# Mutating a minibinder against a Parcubacteria HTH arsR-type domain-containing protein

Target sequence: MNKFGRGIGSAPRYRIVEALFSGPKTVGELAEKTKQSQPLVSQHLRVLKETGLAQDERRGQEVLYTLNTEHTIRLLKRLSEELRQKKKRKA

Starting binder: SAEMRRKRAILKELRKIRRELKSGKKVSSEKVERALIAAALILIGGDFSDDDVEAVLDAALEVIDLFEEQEAAASQ

This is the structural model for those sequences.
């Protein structure tokens, strides 16, 4: 349970992201759809939230997760600028 | 590695979308959004060389620019 369920595999976060393309989902729904434990899914969702790729909203007693494309685009632009600055310093 | 294979698949999809947009083919916002989110996710989670990161970012930003042009033209 612990070693096999920690989400060390190649694509555990990708499966969560893929599941979110079909609409907002709770942790329980994501765990069921991706065949991952709820604690592992929660851990990946925290990373996705902290990076801005996902966001949550409360609906009654549930928390629903969604993808945030606008923040994703801003992140990609920022990463490109950071890389450009890094390469300029090395030149 | 599985991570490198995923990066290559993501880059291939971005380049395909870029070609479609350049040819004037209409590409859905869903397809573009999926590719951009996948690109961001692999770059955040991976340990890639600057050249690998640059390749993904160049393709992603070009897709963003071309898609915004498609949407602007469609709203005219």
């Amino acid at each position: 349970m612990n070693k096999f369920g920690r989400g060390i595999g190649s694509a555990p976060r990708y499966r969560i992201v893929e599941a979110l393309f079909s609409g907002p989902k709770t942790v329980g729904e994501l765990a069921e759809k991706t065949k991952q434990s709820q604690p592992l899914v929660s851990q990946h969702l925290r990373v996705l939230k902290e990076t801005g790729l996902a966001q949550d909203e409360r609906r009654g007693q549930e928390v629903l997760y969604t993808l945030n494309t606008e923040h994703t685009i801003r992140l990609l632009k920022r990463l490109s600028e950071e890389l450009r600055q890094k390469k300029k310093r090395k030149a | 590695s599985a991570e490198m294979r995923r990066k290559r698949a993501i880059l291939k999809e971005l380049r395909k979308i870029r070609r479609e947009l350049k040819s004037g083919k209409k590409v859905s916002s869903e397809k573009v959004e999926r590719a951009l989110i996948a690109a961001a996710l692999i770059l955040i989670g991976g340990d890639f060389s600057d050249d690998d990161v640059e390749a993904v970012l160049d393709a992603a930003l070009e897709v963003i620019d071309l898609f915004e042009e498609q949407e602007a033209a469609a709203s005219q």

All structures and binding effects here were computed, and it would take experiments to confirm them.

## 1. Arg6Ile/Ile37Ser/Leu57Val

The Arg6Ile/Ile37Ser/Leu57Val candidate was predicted to be a far weaker binder than the starting design, which remained the reference. Ile37, on the binder's second helix, had rested against target Phe21, Leu67 and Thr72, which the small, polar serine hardly reached. On the third helix, Val57 kept target Ser80 but lost Leu76 and Leu79, and on the first, Ile6 gave up target Tyr14. Lost hydrophobic packing probably explained the drop, though no single mutation could be blamed.

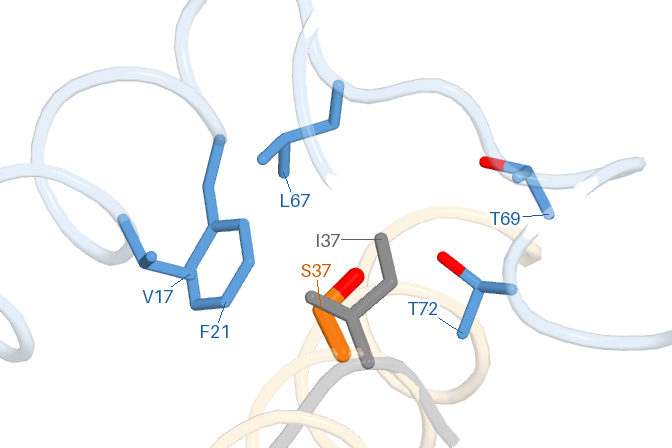
Binder Ile37Ser, with the old side chain gray, the new one orange, and target residues including Phe21, Leu67 and Thr72 blue. Throughout, dashed lines are the polar contacts of just the one model drawn; a bond that most other predictions lack is treated as absent in the text.

## 2. Glu33Asp/Arg34Met/Ala38Val

For Glu33Asp/Arg34Met/Ala38Val, the computed verdict was inconsequential. Among these second-helix residues, Asp33 still touched target Thr69, Met34 added target Phe4 to its Phe21 contact, and Val38 reached target Phe4 and Ile8. Meanwhile, binder Leu41 lost target Val17, and binder Ile42 lost a backbone hydrogen bond to target Tyr14. Gains and losses may have cancelled, and the reference stood.

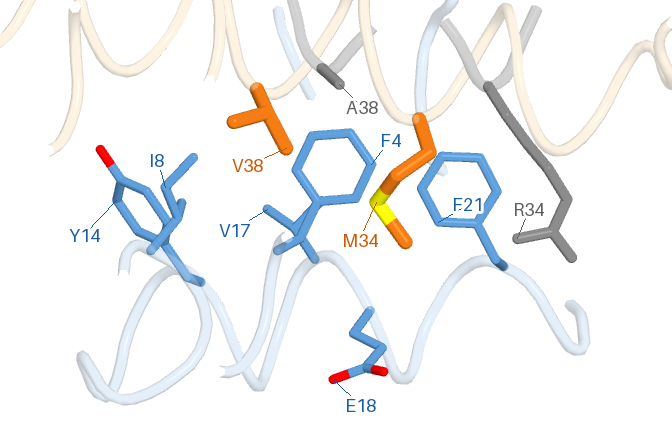
Binder Arg34Met and Ala38Val near target Phe4, Ile8 and Phe21.

## 3. Arg34Gln/Leu41Asp/Glu54Gln

Computed against the reference, Arg34Gln/Leu41Asp/Glu54Gln was negative for binding and was dropped. Leu41, on the second helix, had nestled among target Arg13, Tyr14, Val17 and Leu53. Aspartate formed a salt bridge with Arg13 but lost Leu53, and the pose shifted. Gln34 kept target Phe21, while Gln54, on the third helix, forfeited a salt bridge to target Lys87. That loss, or the cost of putting a charge in greasy surroundings, may have outweighed the new ion pair.

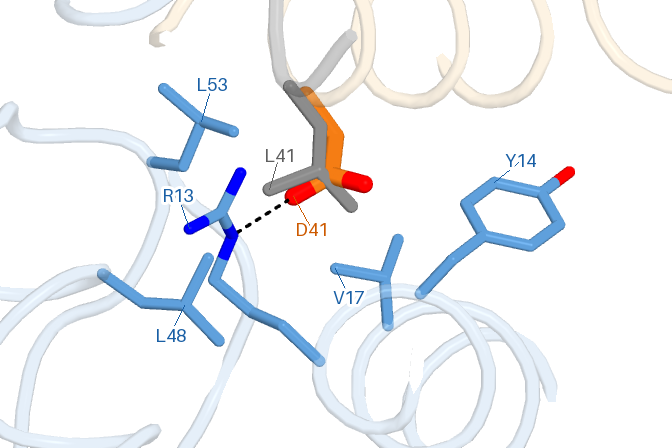
Binder Leu41Asp among target Arg13, Tyr14, Val17 and Leu53.

## 4. Leu43Ala/Ala60Met/Glu68Trp

With Leu43Ala/Ala60Met/Glu68Trp, predicted binding came out far weaker, and the candidate could not be placed reliably on the target. The original residues had only grazed it: Leu43 at Leu76 and Leu79, Ala60 at Leu76, and Glu68 at Lys77. Such light contacts did not explain the result, although disturbed packing between the binder's own helices was one possibility. The reference stayed.

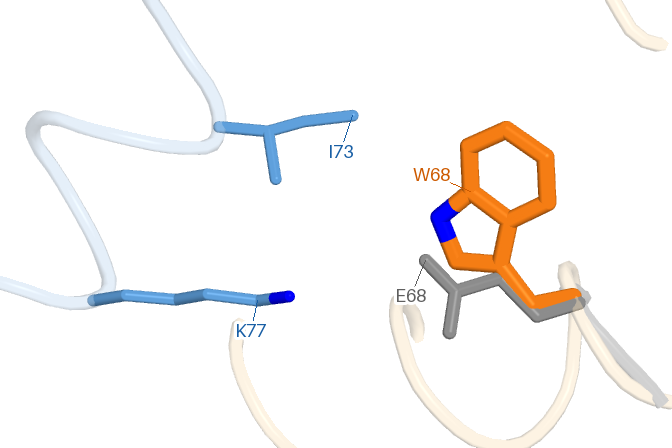
Binder Glu68Trp, laid onto the earlier design's pose, beside target Ile73 and Lys77.

## 5. Ile37Phe/Gly45Gln/Glu68Lys

The modelled grip of Ile37Phe/Gly45Gln/Glu68Lys tightened, and this candidate became the reference. Phe37 retained the isoleucine's partners and also reached target Val17, Leu53 and Thr69. Gln45, further along the second helix, hydrogen-bonded to target Arg13 where glycine had made no lasting contact. Lys68 sat near target Lys77, normally an unfavorable pairing, and binder Arg6 and Ile42 lost target Tyr14. Fuller occupation of a hydrophobic pocket by the aromatic ring seemed the likeliest benefit, but it was not tested alone.

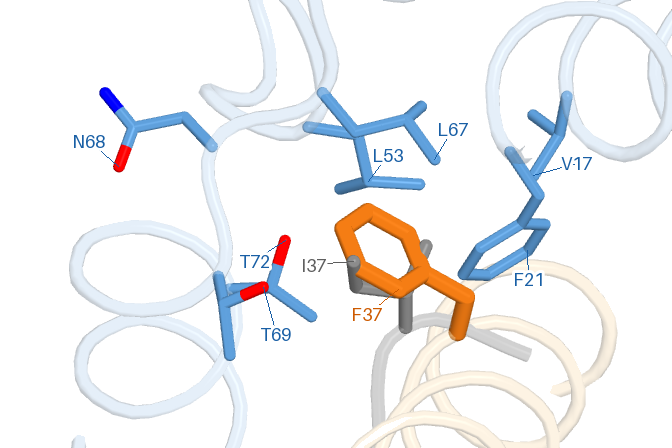
Binder Ile37Phe among target Val17, Phe21, Leu53, Leu67, Thr69 and Thr72.

## 6. Ile42Ala/Ile44Leu/Ser75Ala

Ile42Ala/Ile44Leu/Ser75Ala was expected to leave binding essentially unchanged, so it was not kept. On the second helix, Ala42 surrendered a faint contact with target Ile8, while Leu44 held target Thr51 and added Leu75. Binder position 75 stayed clear of the target. The hydrogen bond from binder Gln45 to target Arg13 disappeared, suggesting it was not essential.

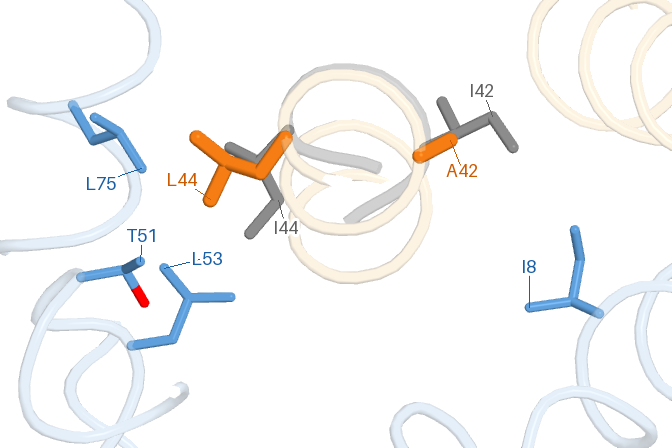
Binder Ile44Leu and Ile42Ala with target Ile8, Thr51 and Leu75.

## 7. Lys26Ile/Ile44Leu/Val53Lys

The Lys26Ile/Ile44Leu/Val53Lys candidate was predicted to bind much like the reference, which was retained. Binder position 26 lay in a loop without steady target contact, and either residue at 53 merely brushed target Leu83. Leu44 again added target Leu75, and binder Gln45 again lost its hydrogen bond. The similarly sized leucine and isoleucine appeared interchangeable here.

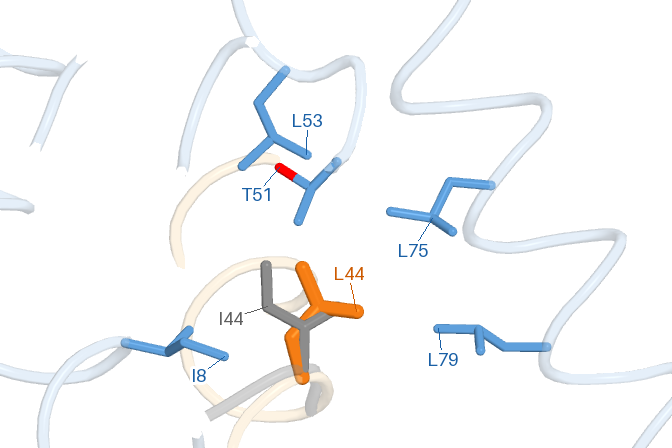
Binder Ile44Leu beside target Thr51, Leu53 and Leu75.

## 8. Glu33Gln/Arg34Ile/Asp51Tyr

For Glu33Gln/Arg34Ile/Asp51Tyr, the computed verdict was strongly detrimental, and it was discarded. Gln33 gained a hydrogen bond to target Thr69. Ile34 lay against target Tyr14 and Phe21 but could not replace the arginine's salt bridge with target Glu18. Tyr51, on the third helix, lost the aspartate's bridge to target Lys87, and binder Ala40 lost target Leu53. The missing charge pairs plausibly mattered, although replacing Arg34 had been tolerated in candidate 2, whose reference lacked that bridge.

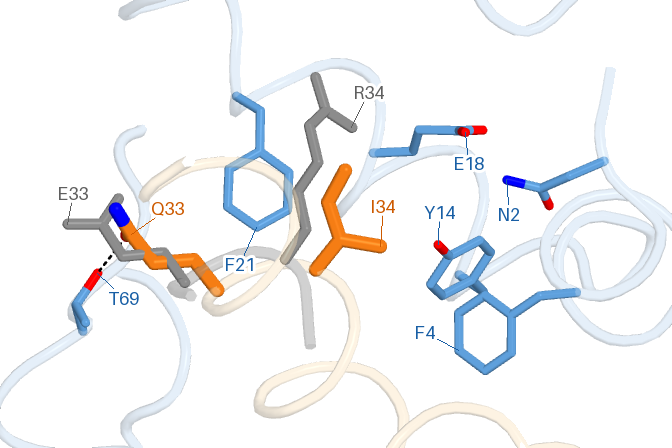
Binder Arg34Ile and Glu33Gln near target Tyr14, Glu18, Phe21 and Thr69.

## 9. Ile10Thr/Ile42Ala/Ile44Leu

Computed against the reference, Ile10Thr/Ile42Ala/Ile44Leu was flat for binding and was not adopted. Thr10, on the first helix, lost the isoleucine's contacts with target Phe4 and Ile8, and Ala42 made no steady contact. Leu44 touched target Phe4 as well as Thr51. Binder Arg6 and Glu13 also let go of the target's N-terminal loop, hinting that first-helix contacts there contributed little.

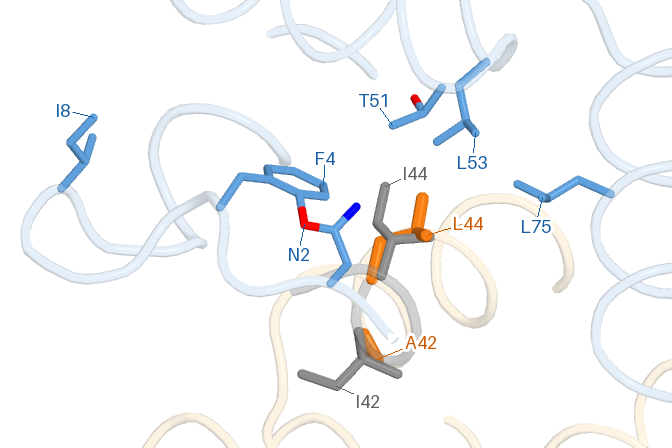
Binder Ile44Leu and Ile42Ala near target Phe4, Ile8 and Thr51.

## 10. Arg6Glu/Phe37Arg/Glu54Arg

With Arg6Glu/Phe37Arg/Glu54Arg, predicted binding came out far below the reference, with no trustworthy pose, and the candidate was dropped. Arg6 had touched target Gly7 and Ile8, Phe37 had filled the hydrophobic pocket, and Glu54 had paired with target Lys87. In the old pose, Arg37 would have buried a charge and Arg54 would have faced a like charge. Either could have disrupted the interface.

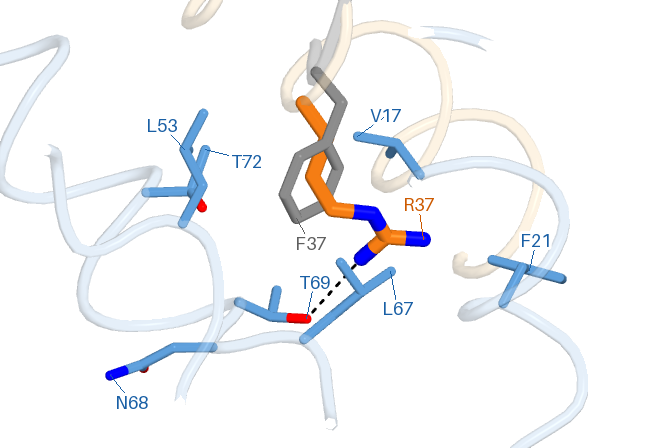
Binder Phe37Arg with target Val17, Phe21, Leu53 and Leu67.

## 11. Arg6Ala/Ile44Leu/Lys68Pro

The modelled grip of Arg6Ala/Ile44Leu/Lys68Pro neither tightened nor loosened, leaving the reference in place. Ala6 kept target Ile8 but lost Gly7, and Leu44 added target Leu75. Pro68 removed the like charge near target Lys77, though proline also tends to disrupt helices. Neither Arg6 nor Lys68 appeared essential to the binder.

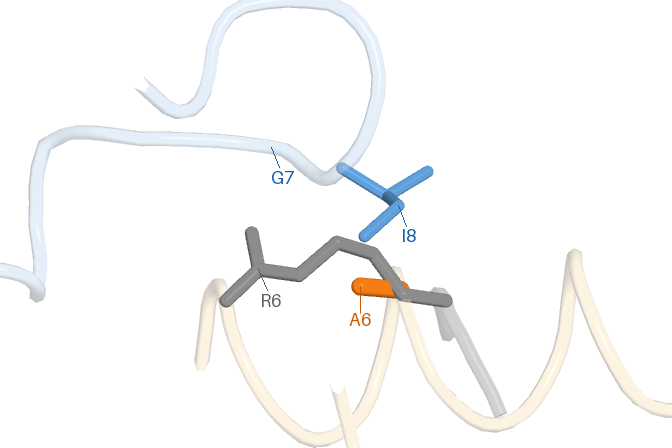
Binder Arg6Ala beside target Gly7 and Ile8.

## 12. Leu41Trp/Ile44Gln/Ile64Val

Leu41Trp/Ile44Gln/Ile64Val was expected to weaken binding greatly and was not kept. Trp41 still met target Arg13 and Tyr14 but lost Val17 and Leu53, perhaps being too bulky to settle in. Polar Gln44 lost target Thr51 and only skimmed Leu75, while Val64, on the third helix, kept target Ile73. The bridge from binder Arg34 to target Glu18 also vanished. Poorer hydrophobic fit along the second helix was a reasonable explanation.

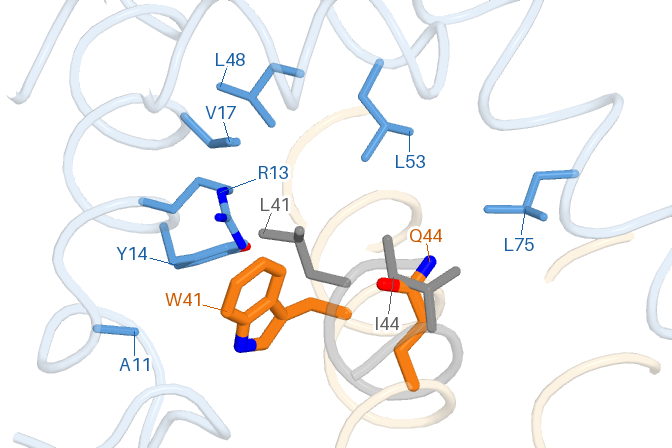
Binder Leu41Trp and Ile44Gln among target Arg13, Tyr14, Val17, Leu53 and Leu75.

## 13. Ser29Ala/Ile42Thr/Gln45Ser

The Ser29Ala/Ile42Thr/Gln45Ser candidate was predicted to bind about as well as the reference, which stayed. Binder position 29 remained out of contact. Thr42 gained a hydrogen bond to target Tyr14, while the shorter Ser45 lost the one to target Arg13. These polar contacts may have offset each other, or both may have been minor.

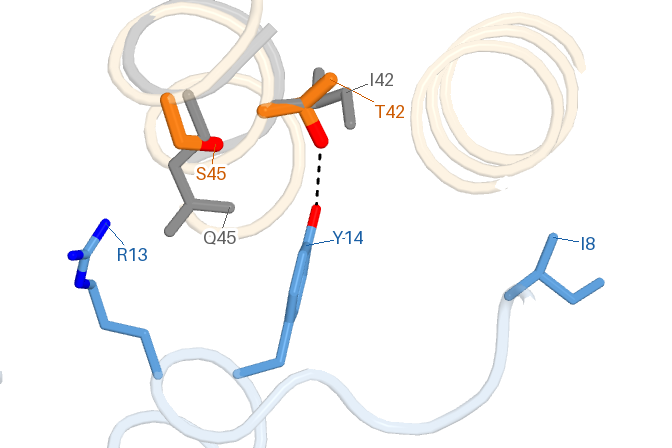
Binder Gln45Ser and Ile42Thr near target Arg13 and Tyr14.

## 14. Gln45Asp/Asp51Trp/Glu54Tyr

For Gln45Asp/Asp51Trp/Glu54Tyr, the computed verdict was detrimental, so the reference held. Asp45 formed a salt bridge with target Arg13 and touched Ser10. Trp51 and Tyr54 both gave up bridges to target Lys87, although Tyr54 still leaned on Leu83. Binder Asp50 also lost target Leu83 and Lys86. Aromatic rings seemed poor substitutes for acids opposite this lysine-rich stretch.

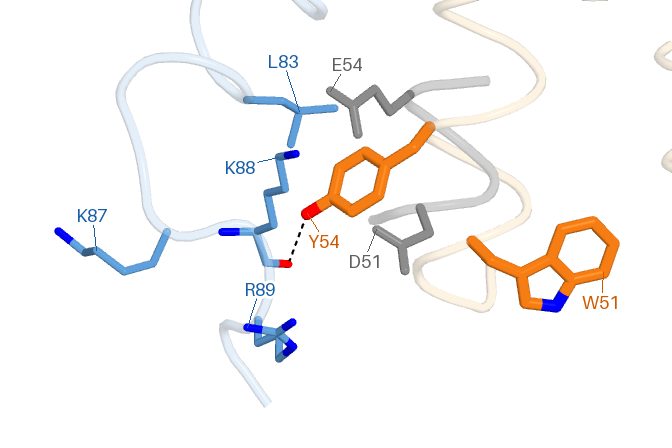
Binder Glu54Tyr and Asp51Trp near target Leu83 and Lys87.

## 15. Phe37Met/Leu41Ala/Glu54Arg

Computed against the reference, Phe37Met/Leu41Ala/Glu54Arg was strongly negative for binding and was set aside. Met37 lost target Val17 and Thr69, and little Ala41 lost target Arg13 and Leu53. Arg54 broke the salt bridge and scarcely reached target Leu83 or Lys87. An underfilled hydrophobic patch and the reversed charge probably both contributed.

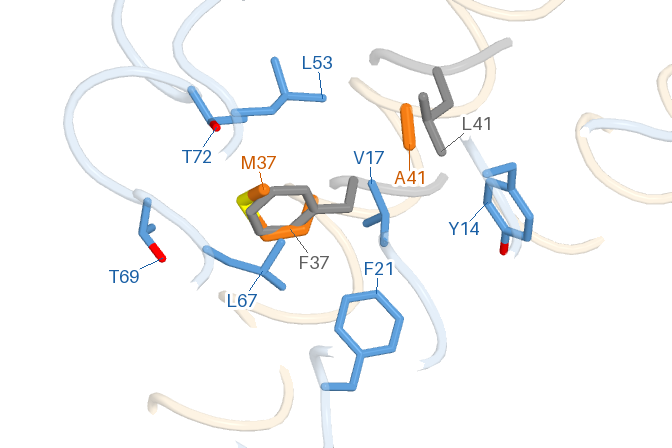
Binder Phe37Met and Leu41Ala among target Tyr14, Val17, Phe21, Leu53 and Thr69.

## 16. Lys7Leu/Ile42Ala/Ala59Val

With Lys7Leu/Ile42Ala/Ala59Val, predicted binding came out stronger, and this candidate became the reference. Neither position 7, on the first helix, nor 59, on the third, made steady target contact before or after. Ala42 traded a faint touch on target Ile8 for a backbone hydrogen bond to target Tyr14. Binder Arg6 moved from target Ile8 to Tyr14 and binder Ile44 regained target Leu53, though binder Leu36 lost target Ile73 and Ala38 lost Tyr14. Ile42Ala had brought no gain in candidates 6 and 9, so it could not be credited alone. Leu7 or Val59 may have helped indirectly, but the contacts left the cause open.

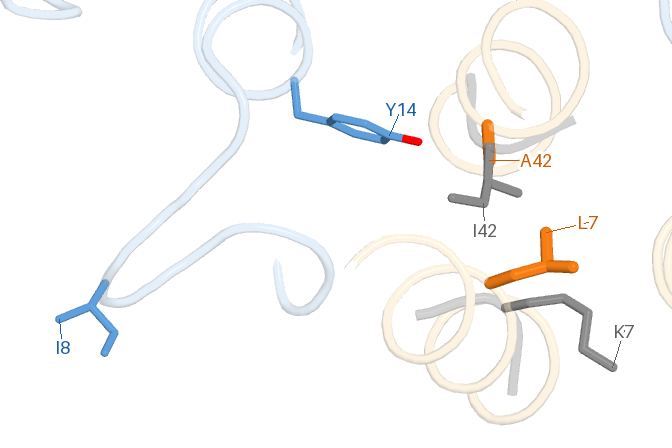
Binder Ile42Ala and Lys7Leu with target Ile8 and Tyr14.

## What this target wants from a binder

Candidate 16 was the best overall, carrying Lys7Leu/Ile37Phe/Ile42Ala/Gly45Gln/Ala59Val/Glu68Lys. It was predicted to bind far better than the starting design, with a confidently modelled interface.

Final binder: SAEMRRLRAILKELRKIRRELKSGKKVSSEKVERALFAAALALIQGDFSDDDVEAVLDVALEVIDLFKEQEAAASQ

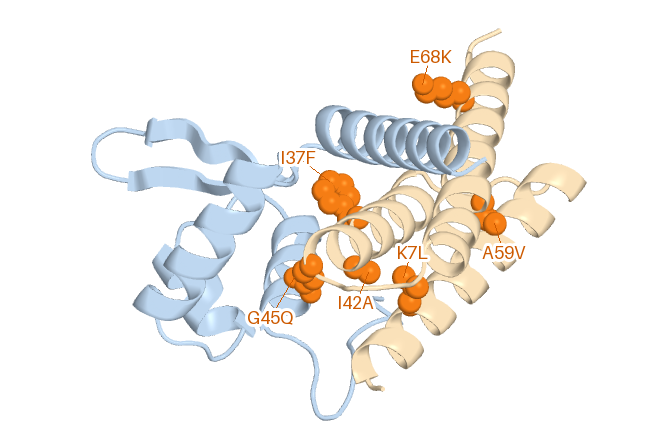
The final complex, with the target pale blue, the binder pale orange, and side chains that differ from the start as orange spheres.

The predictions favored a hydrophobic core on the binder's second helix: phenylalanine at 37 in the pocket lined by target Val17, Phe21, Leu53 and Leu67, leucine at 41 against target Tyr14 and Leu53, and isoleucine or leucine at 44 by target Thr51 and Leu75. Binder Leu36, Ala40, Leu57, Leu61 and Ile64 extended this surface along the target helix bearing Ile73, Leu76 and Leu79.

Around that core, they favored complementary charges, with binder Asp50, Asp51 and Glu54 facing target Lys86 and Lys87, and binder Arg34 facing target Glu18. Binder positions 6, 10, 42, 45 and 68 were more forgiving.

With the caveat that mutations always came in groups, the predictions argued against shrinking 37 or 41, placing polar or charged side chains at 37, 41 or 44, forcing tryptophan into 41, and removing the acids at 51 and 54.